The target is a DNA-packaging protein from Riemerella, possibly a single domain of it.

Target sequence: MRISKQLKEKLRPDKIKSALCLELDISRSTLNRWLSKENDKIANLIVIDAINKITGLTQEEIFEKKQK

Starting nanobody, numbered sequentially along the chain: EVQLVESGGGLVQAGDSLRLSCTASGRTSSIYLMAWFRQAPGKEREFVSVINLSRGRTDYADSVRGRFSISADSAKNTVYLQMNSLKPEDTAVYYCAVLLGTEGLYDLYYGEGFHWGQGTQVTVSS

Co-folded model of the target and the binder:
Amino acid sequence: MRISKQLKEKLRPDKIKSALCLELDISRSTLNRWLSKENDKIANLIVIDAINKITGLTQEEIFEKKQK
Amino acid sequence: EVQLVESGGGLVQAGDSLRLSCTASGRTSSIYLMAWFRQAPGKEREFVSVINLSRGRTDYADSVRGRFSISADSAKNTVYLQMNSLKPEDTAVYYCAVLLGTEGLYDLYYGEGFHWGQGTQVTVSS
Repeated sequence: MRISKQLKEKLRPDKIKSALCLELDISRSTLNRWLSKENDKIANLIVIDAINKITGLTQEEIFEKKQK
Repeated sequence: EVQLVESGGGLVQAGDSLRLSCTASGRTSSIYLMAWFRQAPGKEREFVSVINLSRGRTDYADSVRGRFSISADSAKNTVYLQMNSLKPEDTAVYYCAVLLGTEGLYDLYYGEGFHWGQGTQVTVSS
């Protein structure tokens, strides 16, 4: 799965990435790996909940819509 | 209510080190994160570093990674910012900040979740 443009923009500030890393108890390098690839780790319900807490984005807004 | 007291600022030359301290008092049991921000003249306040006191996990803005180090004495509700290899670009008022509970995480975009100290001036001359 790919993350949406909306999520990419929400995560651009260092303070937001840092808050997400601390909430998930992962390193910045781990988060960057998850965000830079098609990666099933982002689709985890725990990760989706943390993103929602920090950014306010819903599950539907986090992921890129399927292209035809 | 939480009160924050920063100290350790001053005037130094490029290449020097400084150590800032921040002690939280009052209702400290709800502190989720402690952080450092800074604001240079004519610029917006920017994130520097953060620590989760209970887990000890830290993170940094890219501009200071490798030069600054955040640490904590959780028994004293105190965090430190060790600033090495200081540059004139690091000149700013440095603010200690706390985020209470996880409910403040949503407000990070709007700057409303943090409780702020009064700031300490750091000036780095060339």

All structures and effects described here are computed predictions, not measurements.

## Variant 1: T102Y/Y106L

Both substitutions lie in CDR3. Thr102 only grazes target Glu23, while Tyr106 packs against target Thr55 and Gly56 and shares a backbone hydrogen bond with target Lys53. The variant is a poorer predicted binder than the starting design, which remains the incumbent. No reliable pose emerges, so contacts cannot explain the decline.

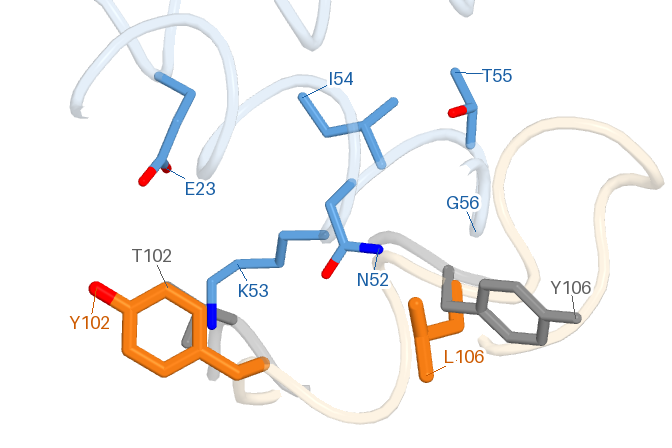
Y106L/T102Y near target Glu23 and Asn52 to Gly56, with old side chains gray, new ones orange and target residues blue. Throughout, dashed lines are the polar contacts of just the one model drawn; the discussion ignores those that don't recur across predictions.

## Variant 2: V50D/Y106W

Val50 in CDR2, which rests on target Leu22, becomes aspartate, and Tyr106 becomes a larger aromatic. The pair is expected to reduce affinity and is dropped. The binder's placement is uncertain, but burying a carboxylate against leucine is a plausible cost.

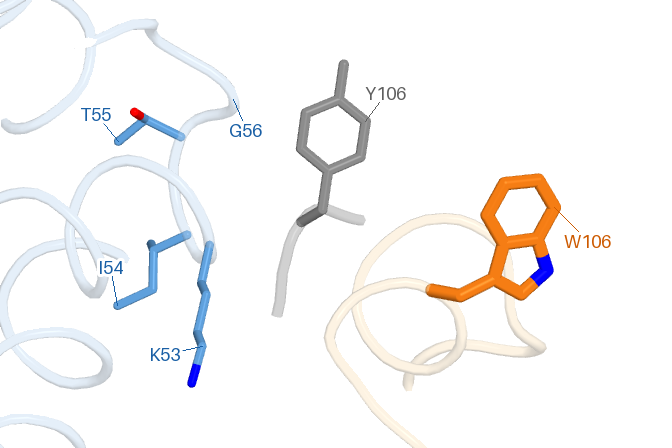
Y106W beside target Lys53 to Gly56, overlaid on the earlier pose.

## Variant 3: R57E/Y106D

Arg57 in CDR2 packs on target Leu22, Asp25 and Ile26, hydrogen-bonds to the backbone of the last two, and forms a salt bridge with Asp25. It turns acidic, as does Tyr106. This variant is inferior by the score and has no dependable pose. Glu57 may be repelled by target Asp25, although Asp106 could also contribute.

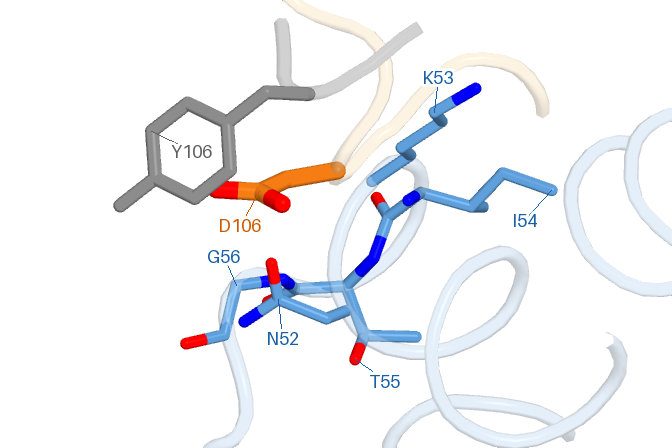
Y106D beside target Asn52 to Gly56, overlaid on the earlier pose.

## Variant 4: T58N/L105K

Thr58 in CDR2 brushes target Leu22, and Leu105 in CDR3 packs on target Lys53 and Ile54. Replacing both is predicted to be harmful, so the starting design stays. The model settles on no pose. Lysine at 105 might fit poorly between a like charge and a hydrophobic side chain.

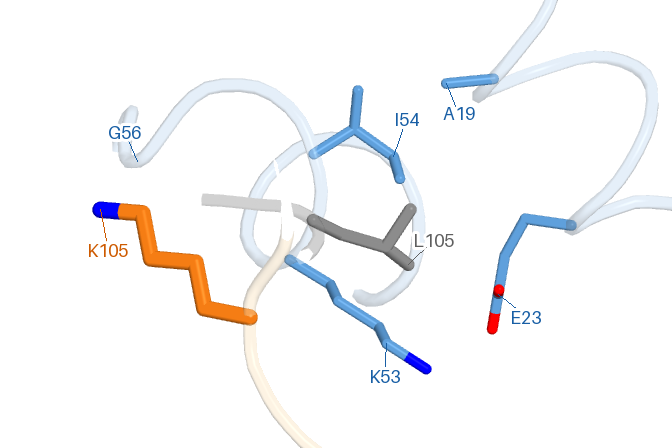
L105K among target Ala19, Glu23, Lys53 and Ile54.

## Variant 5: N52K/T58Y/G111D

The binder's Asn52, in CDR2, packs on target Leu22, which Thr58 barely reaches. Gly111 in CDR3 has no consistent contact. The triple variant is a better predicted binder and becomes the incumbent.

Lys52 keeps the packing on Leu22, and Tyr58 remains peripheral. Asp111 forms a salt bridge with target Lys15, and binder Arg55 gains one with target Asp25. These charge pairs may outweigh the loss of Tyr106's hydrogen bond and packing, though no single substitution can be credited.

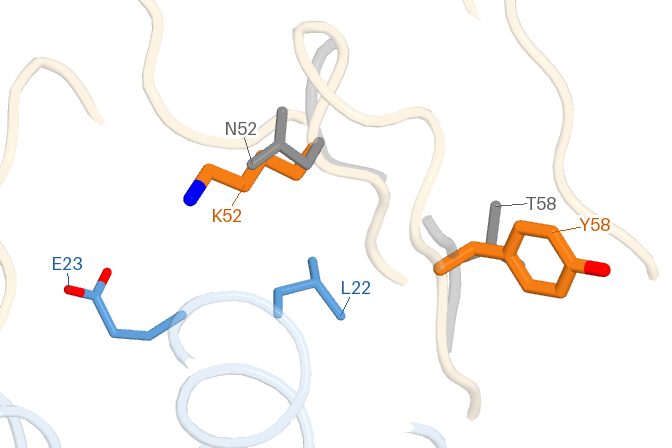
N52K/T58Y near target Leu22 and Glu23.

## Variant 6: D59N/L105F

Asp59 in CDR2 packs on target Ser18 and Arg28, hydrogen-bonding to the first and forming a salt bridge with the second. Leu105 still lies against target Lys53 and Ile54. The variant is far inferior by the score and is discarded, with no trustworthy pose. Asparagine keeps aspartate's shape but lacks the charge that pairs with Arg28, and phenylalanine may crowd the leucine's site.

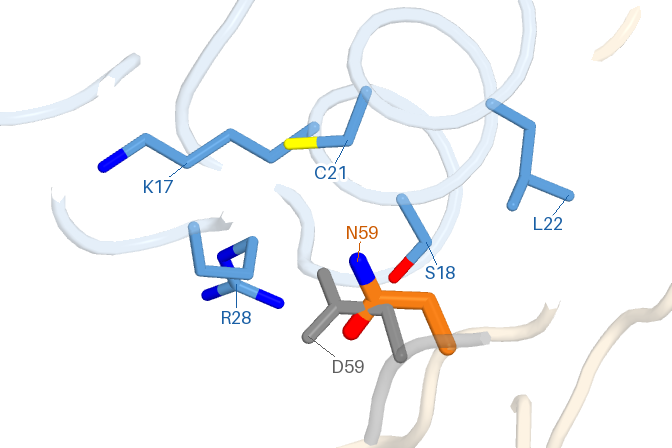
D59N near target Ser18, Leu22 and Arg28.

## Variant 7: V50S/Y58W/L105I

These substitutions alter Val50 on target Leu22, Tyr58 at that residue's fringe, and Leu105 on target Lys53 and Ile54. Together they are expected to reduce affinity sharply, and the incumbent stands. Without a reliable pose, the reasons are conjecture: serine offers less nonpolar surface than valine, and isoleucine branches closer to the backbone than leucine.

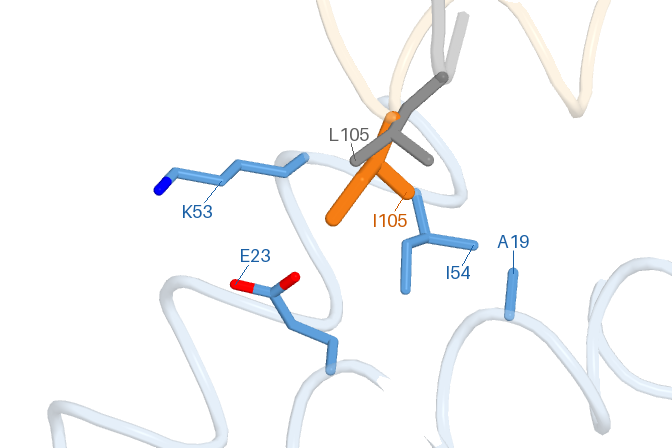
L105I among target Ala19, Glu23, Lys53 and Ile54.

## Variant 8: R57L/Y106R

Arg57 packs on target Leu22, Asp25 and Ile26, holding Asp25 through a salt bridge and a backbone hydrogen bond. Tyr106 by now only skims target Lys53. This pair is expected to enhance affinity and is carried forward.

Leu57 retains packing on Leu22 and Asp25. Arg106 hydrogen-bonds to the backbone of target Asn52 and Lys53 and packs on target Gly56. These residues lie around a helix end, where free carbonyls typically welcome a positive hydrogen-bond donor. Target Glu23 also gains a salt bridge from binder Lys52 and packing from Tyr32 and Leu105, while binder Leu33 loses its packing on Leu22. The new polar contacts probably compensate for those Arg57 gives up.

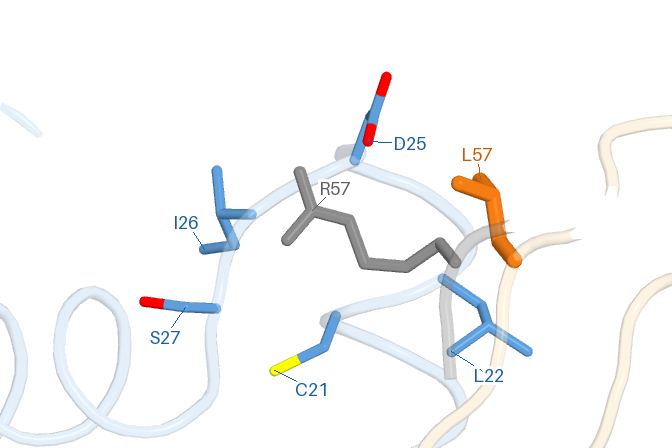
R57L beside target Leu22, Asp25 and Ile26.

## Variant 9: I51T/L108V

Ile51 in CDR2 hardly contacts target Leu22. Leu108 in CDR3 packs on target Ile16 and makes a backbone hydrogen bond to target Lys15. The variant is a poorer predicted binder and is set aside.

Thr51 stays marginal, and Val108 keeps both contacts while adding packing on Lys15. Binder Tyr109 gains a backbone hydrogen bond to Lys15, and Tyr32 loses its packing on target Glu23. These mixed changes do not clearly explain the result.

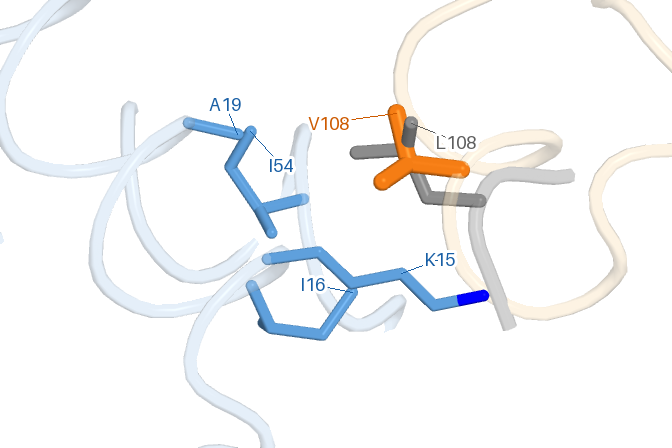
L108V among target Lys15, Ile16, Ala19 and Ile54.

## Variant 10: I51M/L57P

Ile51, at the edge of target Leu22, changes along with Leu57, which packs on Leu22 and target Asp25. The combination is predicted to be very harmful and is not kept.

Met51 remains marginal, and Pro57 packs only on Leu22. The salt bridges from binder Lys52 to target Glu23 and from Arg55 to Asp25 both disappear. Proline restricts the backbone, so it may distort the loop that presents these charges.

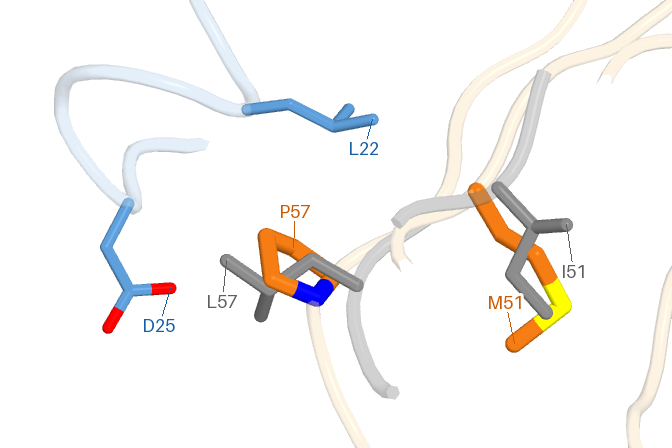
L57P/I51M near target Leu22 and Asp25.

## Variant 11: K52I/Y58T

Lys52 forms the salt bridge with target Glu23, while Tyr58, here reverting to threonine, lightly touches target Leu22. The result is inferior by the score, leaving the incumbent in place.

The binder adopts a different pose, with Ile52 on target Leu45 and Asp49 and Thr58 just reaching Leu45. Isoleucine cannot pair with Glu23, which may help explain the move.

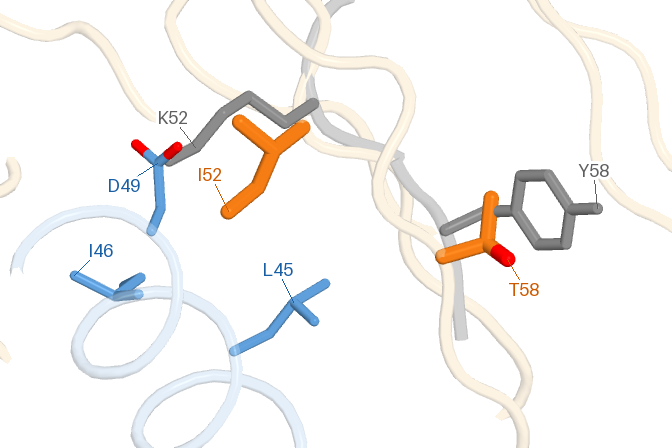
K52I/Y58T near target Leu45, Ile46 and Asp49, with the old binder overlaid on the new pose.

## Variant 12: K52G/L57F/L108G

Glycine replaces both Lys52, the partner of target Glu23, and Leu108, which packs on target Ile16. Leu57, on target Leu22 and Asp25, becomes aromatic. This is a much poorer predicted binder and is dropped. No convincing pose is found, but deleting two contacting side chains and loosening both loops is likely costly.

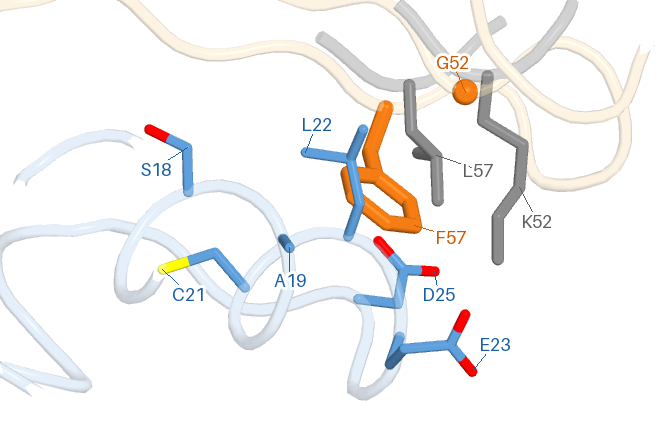
L57F/K52G near target Leu22, Glu23 and Asp25, overlaid on the earlier pose.

## Variant 13: Y32I/D59N/L108M

Tyr32 in CDR1 packs on and hydrogen-bonds to target Glu23. Asp59 engages target Ser18 and Arg28, and Leu108 contacts target Lys15 and Ile16. Changing all three is expected to reduce affinity greatly, so the incumbent is retained. The pose is unresolved. Isoleucine lacks tyrosine's hydroxyl, and D59N again accompanies a large decline, though it is never tested alone.

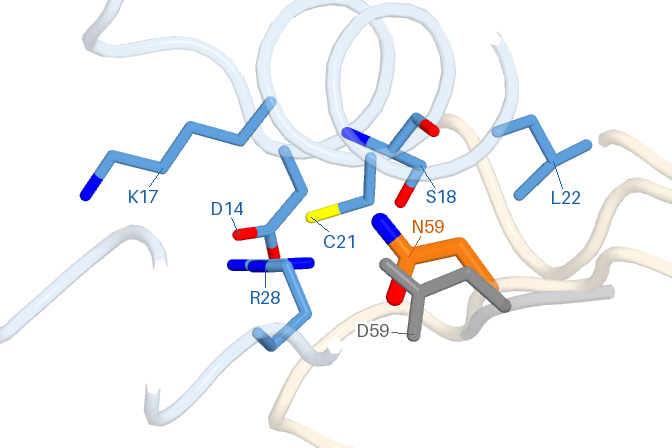
D59N near target Ser18 and Arg28, overlaid on the earlier pose.

## Variant 14: R106S/Y109R

Arg106 hydrogen-bonds to the backbone of target Asn52 and Lys53. Tyr109, also in CDR3, packs on target Lys10, Ile16 and Thr55 and hydrogen-bonds to Lys10's backbone. The variant is far inferior by the score and is abandoned, with no reliable pose. Serine is probably too short to replace arginine, and Arg109 would bring positive charge toward target Lys10.

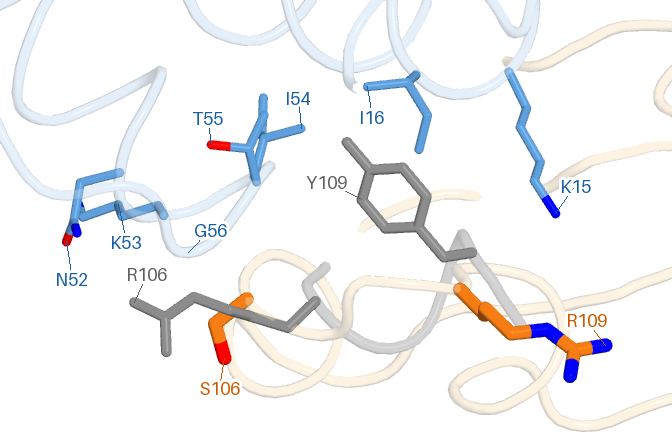
R106S/Y109R near target Lys15, Ile16 and Asn52 to Gly56.

## Variant 15: I51Y/T102P

Ile51 barely meets target Leu22, and Thr102 has no steady contact. The variant is superior by the score and becomes the incumbent.

Neither new residue adds a contact, and binder Arg65 stops packing on target Arg28. Proline might stiffen CDR3 in a useful shape, or less contact between arginines might help, but the cause remains unclear.

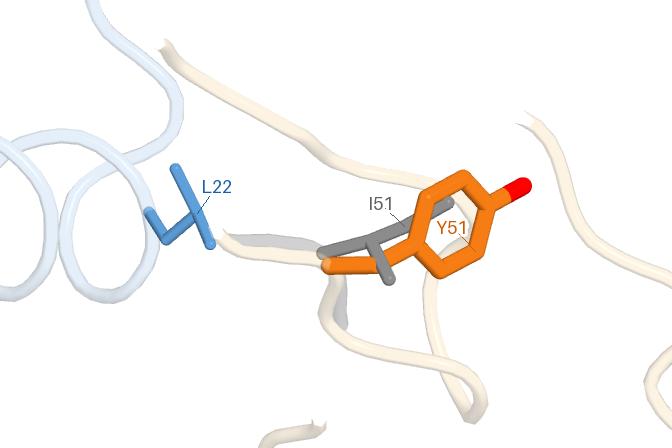
I51Y near target Leu22.

## Variant 16: L33W/K52R/Y58G

Leu33 in CDR1 and Tyr58 both graze target Leu22, while Lys52 packs on it and pairs with target Glu23. The substitutions are predicted to be harmful together and are not adopted.

Trp33 packs on target Ala19 and Leu22, Arg52 keeps lysine's contacts and adds a hydrogen bond to Leu22's backbone, and Gly58 stays marginal. Elsewhere, gains include Asp111's salt bridge to target Lys15, which the incumbent lacks. However, binder Phe37 loses packing on Lys15, Asp59 loses packing on target Arg28, and Arg106 loses its bond to target Asn52. Added bulk may shift the interface, offsetting the local gains.

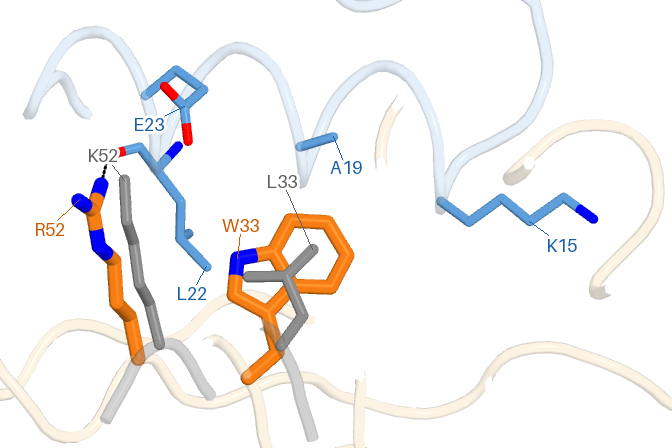
K52R/L33W near target Ala19, Leu22 and Glu23.

## The resulting design

Variant 15 is the best overall, carrying I51Y/N52K/R57L/T58Y/T102P/Y106R/G111D. It is a far better predicted binder than the start, with a moderately confident interface.

Final sequence: EVQLVESGGGLVQAGDSLRLSCTASGRTSSIYLMAWFRQAPGKEREFVSVYKLSRGLYDYADSVRGRFSISADSAKNTVYLQMNSLKPEDTAVYYCAVLLGPEGLRDLYYDEGFHWGQGTQVTVSS

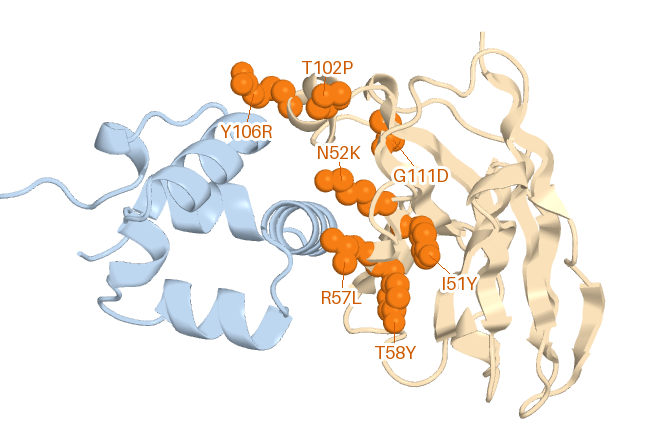
The final complex, with the target pale blue, the binder pale orange and the substituted side chains as orange spheres.

## What the target wants

The predictions favor nonpolar packing bordered by matched charges, although every variant combines substitutions, so individual preferences are inferred. Target Leu22 is covered by binder Val50, Leu57 and the stem of Lys52. Framework Phe37 and Phe47 lie on the helix around target Lys15, while Leu105, Leu108 and Tyr109 cover the patch around target Ile16 and Ile54.

Around this core, the predictions favor Lys52 and Tyr32 toward target Glu23, Arg55 toward target Asp25, and Asp59 toward target Ser18 and Arg28. A long, positive donor at 106 suits the backbone of target Asn52 and Lys53. Tyr51, Tyr58, Pro102 and Asp111 belong to improved variants but make little final contact.

The changes to avoid, by these predictions, are polar residues at 50, acid or proline at 57, loss of the charge at 52 or 59, and replacement of Leu105, Leu108 or Tyr109. Extra contacts at one position do not ensure a better predicted binder.